The starting design was a nanobody (VHH) modelled against an alkylphosphonate utilization protein from Flavobacteriaceae, possibly a single domain of it, and it sat on the target mainly through CDR2. The structures and all effects on binding described here are a model's best guesses; nothing was measured.

Target: EDDENKVIHRDVNGVILSTGDSVVLIKDLKVKGSSMVAKQGTSVRNIRLDHENAEYIEGRVDGQTIVIITQYVKKI

Starting nanobody: QVQLQESGGGLVQPGGSLRLSCAASGDISSFFSMGWYRQSPGKQRELVATIFRRGVTVHVYSVKGRFTISRENAKNAWYLQMNSLKPEDTGVYYCHAEDGQGADSWGQGTQVTVSS

The two are predicted to dock like this:
């Protein structure tokens, strides 16, 4: 395993995101492969980072783990 | 259990302003979120705006730039300043809170009517 992996995730305001943070959606997100829409204003707790891609985090909405683009959230 | 009471609703002409207040019966400083929802006739209750415990706000697109949520922890209250009101803003406005343990509290609602 590489000793150094420096992918930094930032919300829409440039605030650094960490695993375990909570975020809020700033726009509606259609969930791929589902009829679910994650509505603007939904909070997502205990996020996980995509350690290979600074654009993506993961979190649970309505019992599903979804991939979320960091520019669509604010850290809360 | 926290109790919530709205005030400030009423009848206003298009283009006018109203300020809604939500008074909580207890300390709000540890709440996860405090917000406003509205329900128009024939529609489901919808989010209008939320403020989270560290001050981050979300306003839905239909009200962004016209409505502003704010809070006063010292008064156990939060507010919705509504400017440039339109007939489509008519509805019953409810304040809402989620406390630090995940419990939801709702007010009884205050009518806002925007009409000539």
């Amino acid at each position: 395993e590489d000793d150094e992996n420096k992918v930094i995730h930032r919300d829409v305001n440039g605030v650094i995101l960490s695993t375990g943070d909570s975020v809020v959606l700033i726009k509606d997100l259609k969930v791929k492969g589902s009829s679910m829409v994650a509505k603007q204003g939904t909070s997502v707790r205990n996020i996980r980072l995509d350690h290979e891609n600074a654009e993506y985090i993961e979190g649970r909405v309505d019992g599903q783990t979804i991939v979320i683009i960091t520019q669509y959230v604010k850290k809360i | 259990q926290v109790q919530l009471q709205e005030s400030g609703g009423g009848l206003v002409q298009p283009g006018g302003s109203l300020r809604l207040s939500c008074a909580a019966s207890g300390d709000i400083s540890s709440f996860f979120s405090m917000g406003w929802y509205r329900q128009s006739p024939g529609k489901q209750r919808e989010l209008v705006a939320t403020i989270f415990r560290r001050g981050v706000t979300v306003h839905v697109y239909s009200v962004k730039g016209r409505f502003t949520i704010s809070r006063e922890n010292a008064k156990n209250a939060w507010y919705l300043q509504m400017n440039s009101l339109k007939p489509e803003d008519t509805g019953v406005y409810y304040c809402h809170a989620e406390d630090g343990q995940g419990a939801d509290s709702w007010g009884q609602g205050t009518q806002v009517t925007v009409s000539s």

Residues are numbered sequentially along each chain, without an antibody numbering scheme. In the binder's CDR2, Phe52 rested on the target's Val24, Ser43 and Ile76, Val56 on Lys74 and Ile76, and Val58 on Val24 and Gln40. Thr57 and His59 made backbone hydrogen bonds to the target's Lys74 and Gln40, respectively, and Arg54 lay near its Lys75. Phe32 of CDR1 covered the target's Ser43, Arg45 and Ile76, framework Leu47 met Gly41, and Glu98 of CDR3 formed a salt bridge with Arg45. Each step was compared with the reference, the best design up to that point.

Step 1, F52K, was predicted to weaken binding greatly. The phenyl ring had lain on the target's Val24, Ser43 and Ile76, and with lysine the model could not place the binder reliably. A charged, flexible chain is probably a poor match for this largely nonpolar patch.

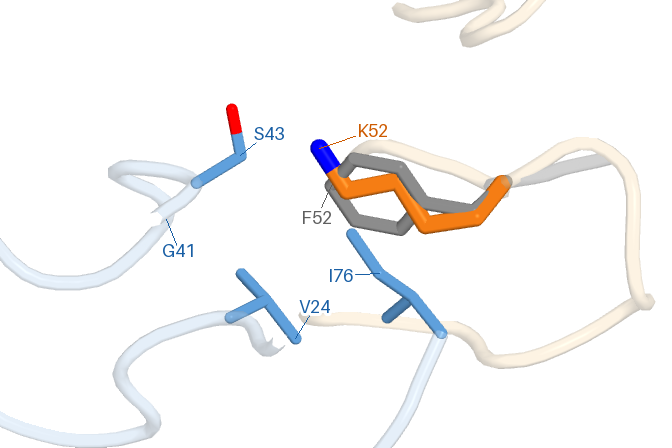
F52K overlaid on the reference pose near Val24, Ser43 and Ile76, with the old side chain gray, the new one orange and target residues blue. These views use one predicted model apiece and draw its polar contacts as dashes; only those that persist from model to model count as bonds in the text.

In step 2, F52L+T57Y+E98I made a far poorer predicted binder, again without a dependable pose. It removed both the ring at 52 and the acid that paired with the target's Arg45, while enlarging the residue bonded to Lys74. The individual effects cannot be separated.

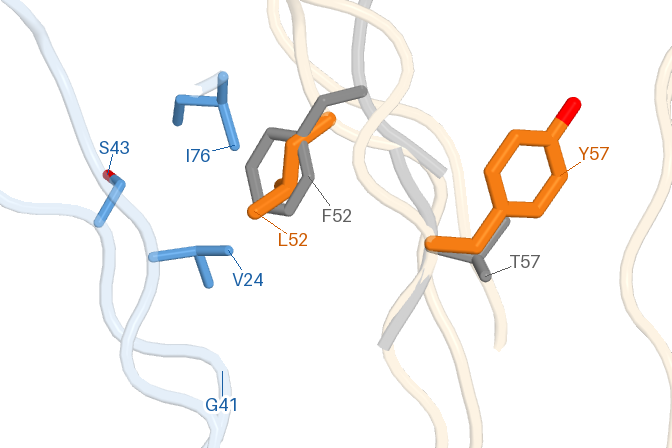
F52L and T57Y overlaid on the reference pose near the target's Val24, Ser43 and Ile76.

Step 3, H59Y, was predicted to be very harmful. His59 had made a backbone hydrogen bond to the target's Gln40, and the variant had no trustworthy placement. Tyrosine offers the same backbone atoms, so that contact does not explain the result.

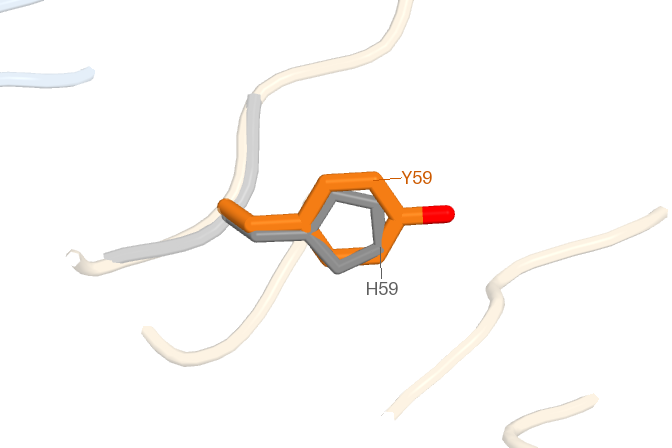
H59Y, with no target residue close enough to be drawn.

With R54F in step 4, predicted binding was much weaker. Removing a positive charge beside the target's Lys75 should relieve repulsion, yet the binding mode became uncertain. Proximity of like charges was evidently an incomplete description of this arginine.

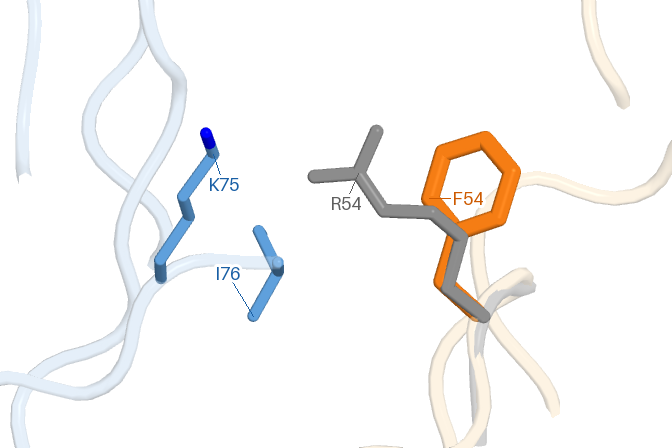
R54F overlaid on the reference pose beside the target's Lys75 and Ile76.

Step 5, F52I, was predicted to destabilize the complex severely, and no convincing pose emerged. Isoleucine is nonpolar, so hydrophobicity alone seems insufficient over the target's Val24, Ser43 and Ile76. The breadth and flatness of the ring may matter.

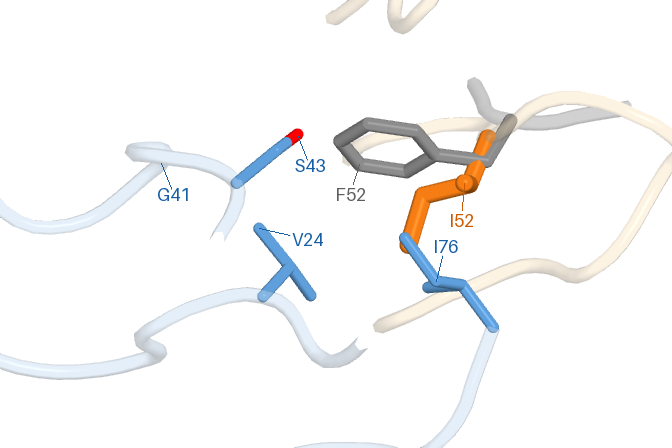
F52I with the target's Val24, Gly41, Ser43 and Ile76.

R54Y, in step 6, gave a much poorer predicted binder. Like phenylalanine, tyrosine removed the charge near the target's Lys75 and left the docking unresolved. A hydroxyl apparently could not make a ring acceptable here.

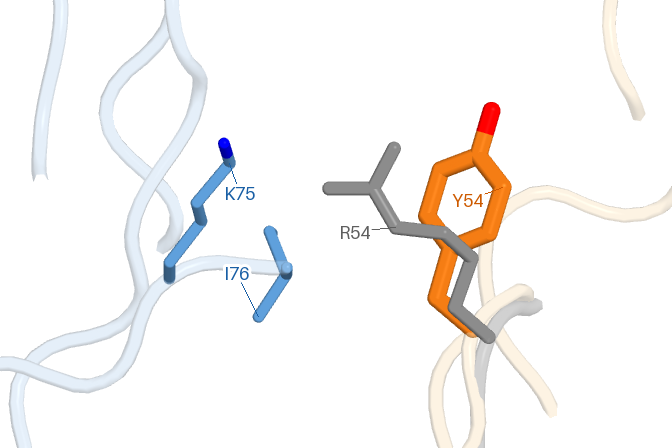
R54Y overlaid on the reference pose beside the target's Lys75 and Ile76.

Step 7, V56D, was predicted to weaken binding sharply, leaving no reliable pose. An acid might have paired with the target's Lys74, but valine had leaned on both that residue and Ile76. Placing a carboxylate against nonpolar surface probably cost more than any attraction could repay.

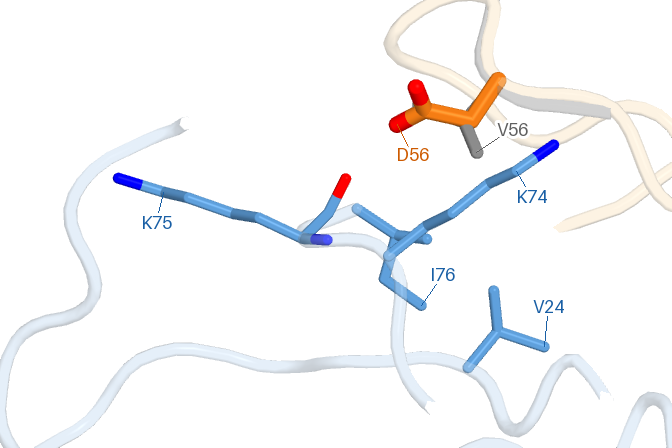
V56D overlaid on the reference pose among the target's Val24, Lys74, Lys75 and Ile76.

In step 8, S33A+V56S+V58A was predicted to be highly harmful, and the binder's position became uncertain. Ser33 had no consistent target contact, whereas the valines had covered the target's Lys74, Ile76, Val24 and Gln40. Lost packing is a plausible cause, though no mutation was isolated.

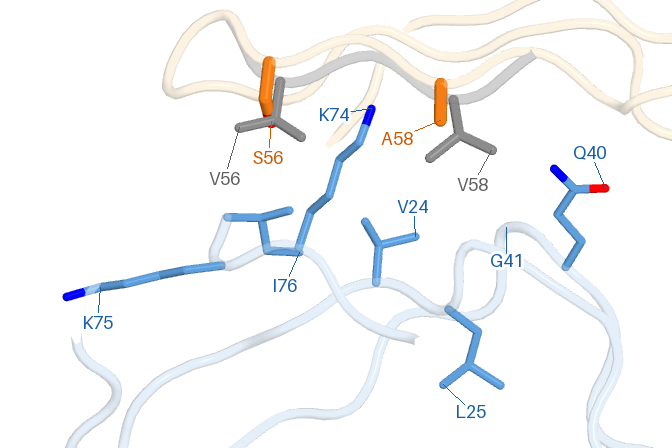
V56S and V58A overlaid on the reference pose near the target's Val24, Gln40, Lys74 and Ile76.

Step 9, F32L, was predicted to be about neutral. Phenylalanine had covered the target's Ser43, Arg45 and Ile76, while leucine only grazed Arg45. That packing therefore seemed dispensable, but with no gain the starting design remained the reference.

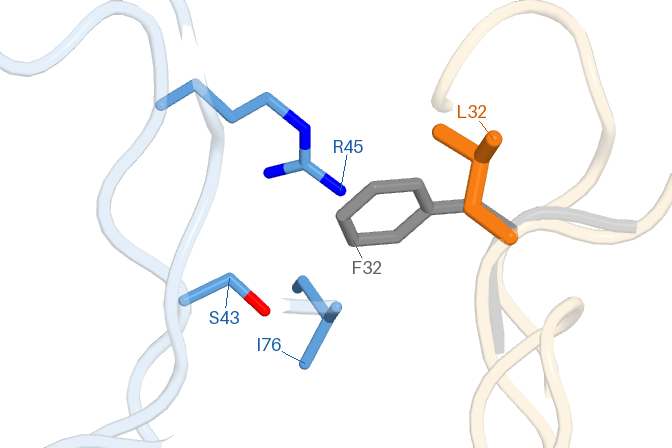
F32L with the target's Ser43, Arg45 and Ile76.

For step 10, F32L+T57R+V58A, predicted binding was far weaker and no pose was dependable. Since F32L alone had been tolerated, suspicion falls on the other mutations. Arginine added positive charge at the residue bonded to the target's Lys74, and alanine left less side chain to meet Val24 and Gln40.

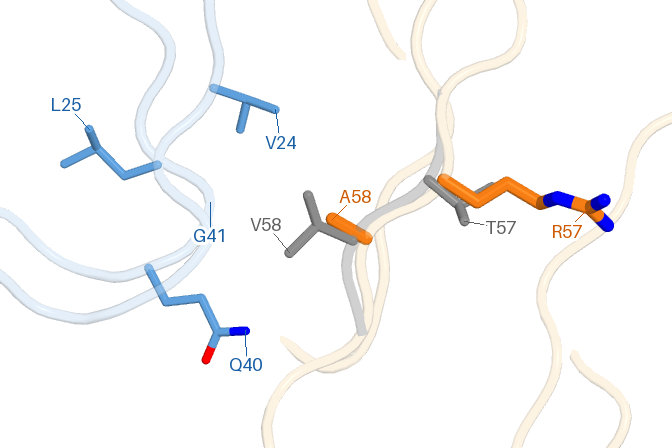
T57R and V58A overlaid on the reference pose near the target's Val24, Gln40 and Gly41.

Step 11, G100M, was predicted to strengthen binding and became the reference. The glycine in CDR3 had made no lasting target contact. Now both Met100 and its neighbor Asp99 formed backbone hydrogen bonds to the target's Arg45. Replacing a flexible glycine may have settled the loop into a shape that presented its backbone to the arginine.

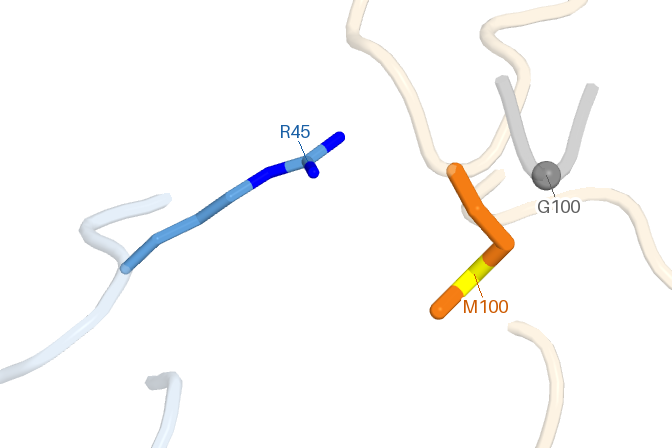
G100M beside the target's Arg45.

In step 12, R53S+V58F+M100F was predicted to stabilize the complex further, and all three mutations were carried forward. Phe58 kept valine's contacts with the target's Val24 and Gln40 and also reached Ile26 and Gly41. Phe100 retained the backbone bond to Arg45, and position 53 made no regular contact before or after. The binder's His59 lost its bond to Gln40. Wider packing at 58 is an attractive explanation, but this step alone could not assign the credit.

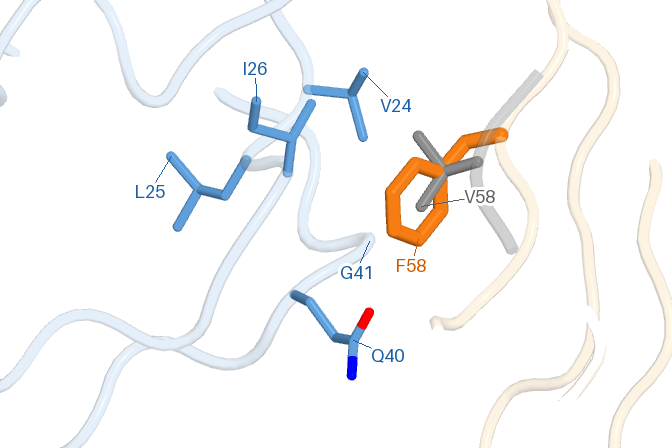
V58F among the target's Val24, Ile26, Gln40 and Gly41.

Step 13, V56T, produced a far poorer predicted binder. Threonine still lay against the target's Lys74 and Ile76, but the pose shifted and the binder's Arg54 was no longer near Lys75. Threonine is nearly valine's shape, with a hydroxyl in place of a methyl, so this result, like V56D, suggests that the site disfavors polar groups.

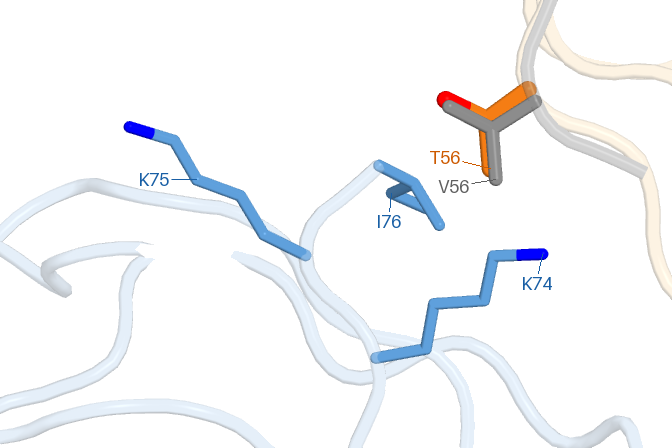
V56T with the target's Lys74, Lys75 and Ile76.

F52G, in step 14, was predicted to be severely harmful. With no side chain left to cover the target's Val24, Ser43 and Ile76, the model found no credible placement. The gains made elsewhere apparently could not compensate for losing this ring.

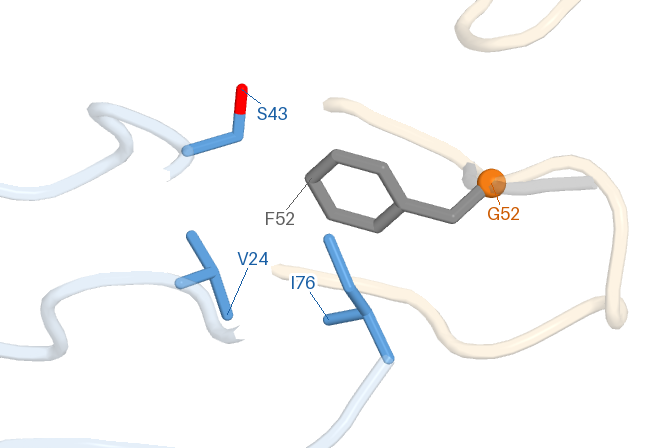
F52G overlaid on the reference pose near the target's Val24, Ser43 and Ile76.

Step 15, F58L, was predicted to weaken binding. Leucine kept contact with the target's Ile26 but gave up Val24, Gln40 and Gly41. This single mutation supports the inference that the ring at 58 contributed by spanning the whole patch.

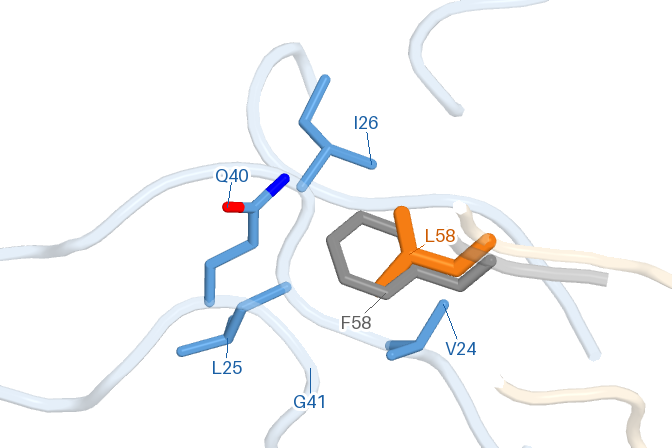
F58L among the target's Val24, Ile26, Gln40 and Gly41.

Step 16 repeated R54Y on the current reference, and predicted binding was again much weaker, with no secure pose. In this background Arg54, while still near the target's Lys75, hydrogen-bonded to the backbone of Ile76. Arginine's reach and donor groups may explain why rings substituted poorly, although that bond was not evident in the starting design.

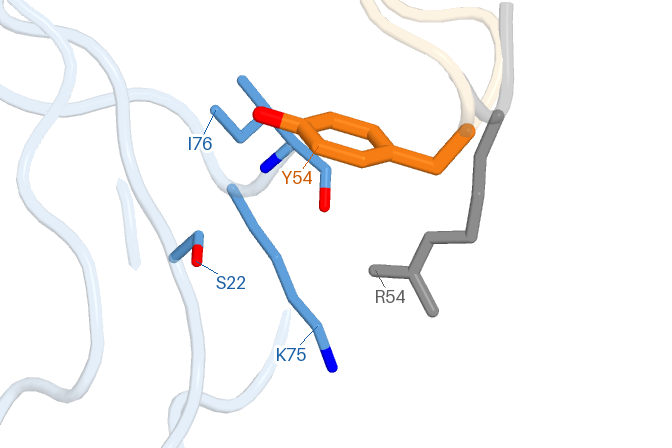
R54Y overlaid on the reference pose near the target's Ser22, Lys75 and Ile76.

Step 17, G102Y, was predicted to be helpful and became the reference. Glycine had only brushed the target's Arg45, whereas tyrosine packed against it. An aromatic face suits arginine's flat, charged guanidinium group, which probably accounts for the gain.

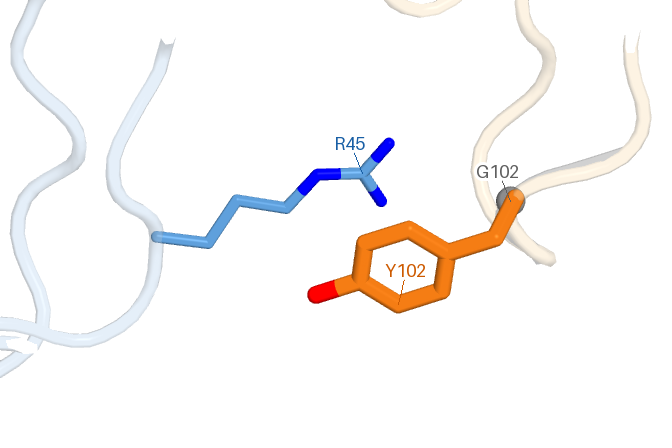
G102Y beside the target's Arg45.

This design, carrying R53S+V58F+G100F+G102Y relative to the start, was the best overall. It was a far better predicted binder than the starting nanobody, and its interface was modelled with confidence.

Final nanobody: QVQLQESGGGLVQPGGSLRLSCAASGDISSFFSMGWYRQSPGKQRELVATIFSRGVTFHVYSVKGRFTISRENAKNAWYLQMNSLKPEDTGVYYCHAEDFQYADSWGQGTQVTVSS

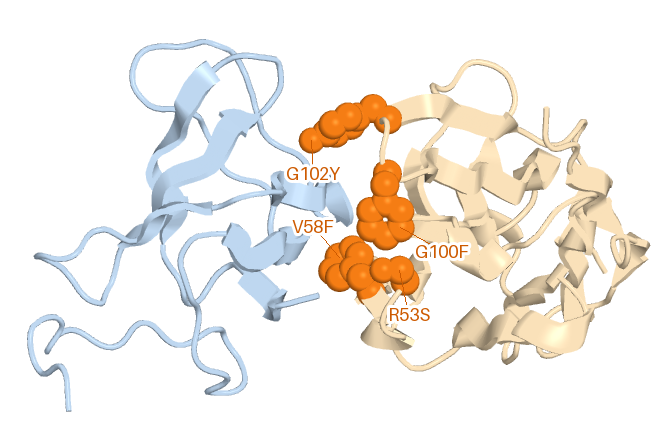
The whole final complex, with the target pale blue, the binder pale orange and the side chains that differ from the start as orange spheres.

On this target, the predictions favor a nonpolar CDR2 surface. The binder's Phe52 covers the target's Val24, Ser43 and Ile76, Phe58 spans Val24, Ile26, Gln40 and Gly41, and a small nonpolar Val56 lies against Lys74 and Ile76. Around these, backbone hydrogen bonds link the binder's Thr57 to Lys74 and, in the final model, its framework Tyr61 to Gln40. They also favor surrounding the target's Arg45 with CDR3: an acid at 98, backbone bonds from 99 and 100, methionine or phenylalanine rather than glycine at 100, and tyrosine at 102. Position 32 appears more forgiving, accepting leucine as well as phenylalanine.

The predictions argue against giving up the ring at binder position 52 or 58, putting a polar or charged group at 56, and placing tyrosine at 59. They also disfavor exchanging Arg54 for an aromatic residue, even though it sits near a like charge on the target.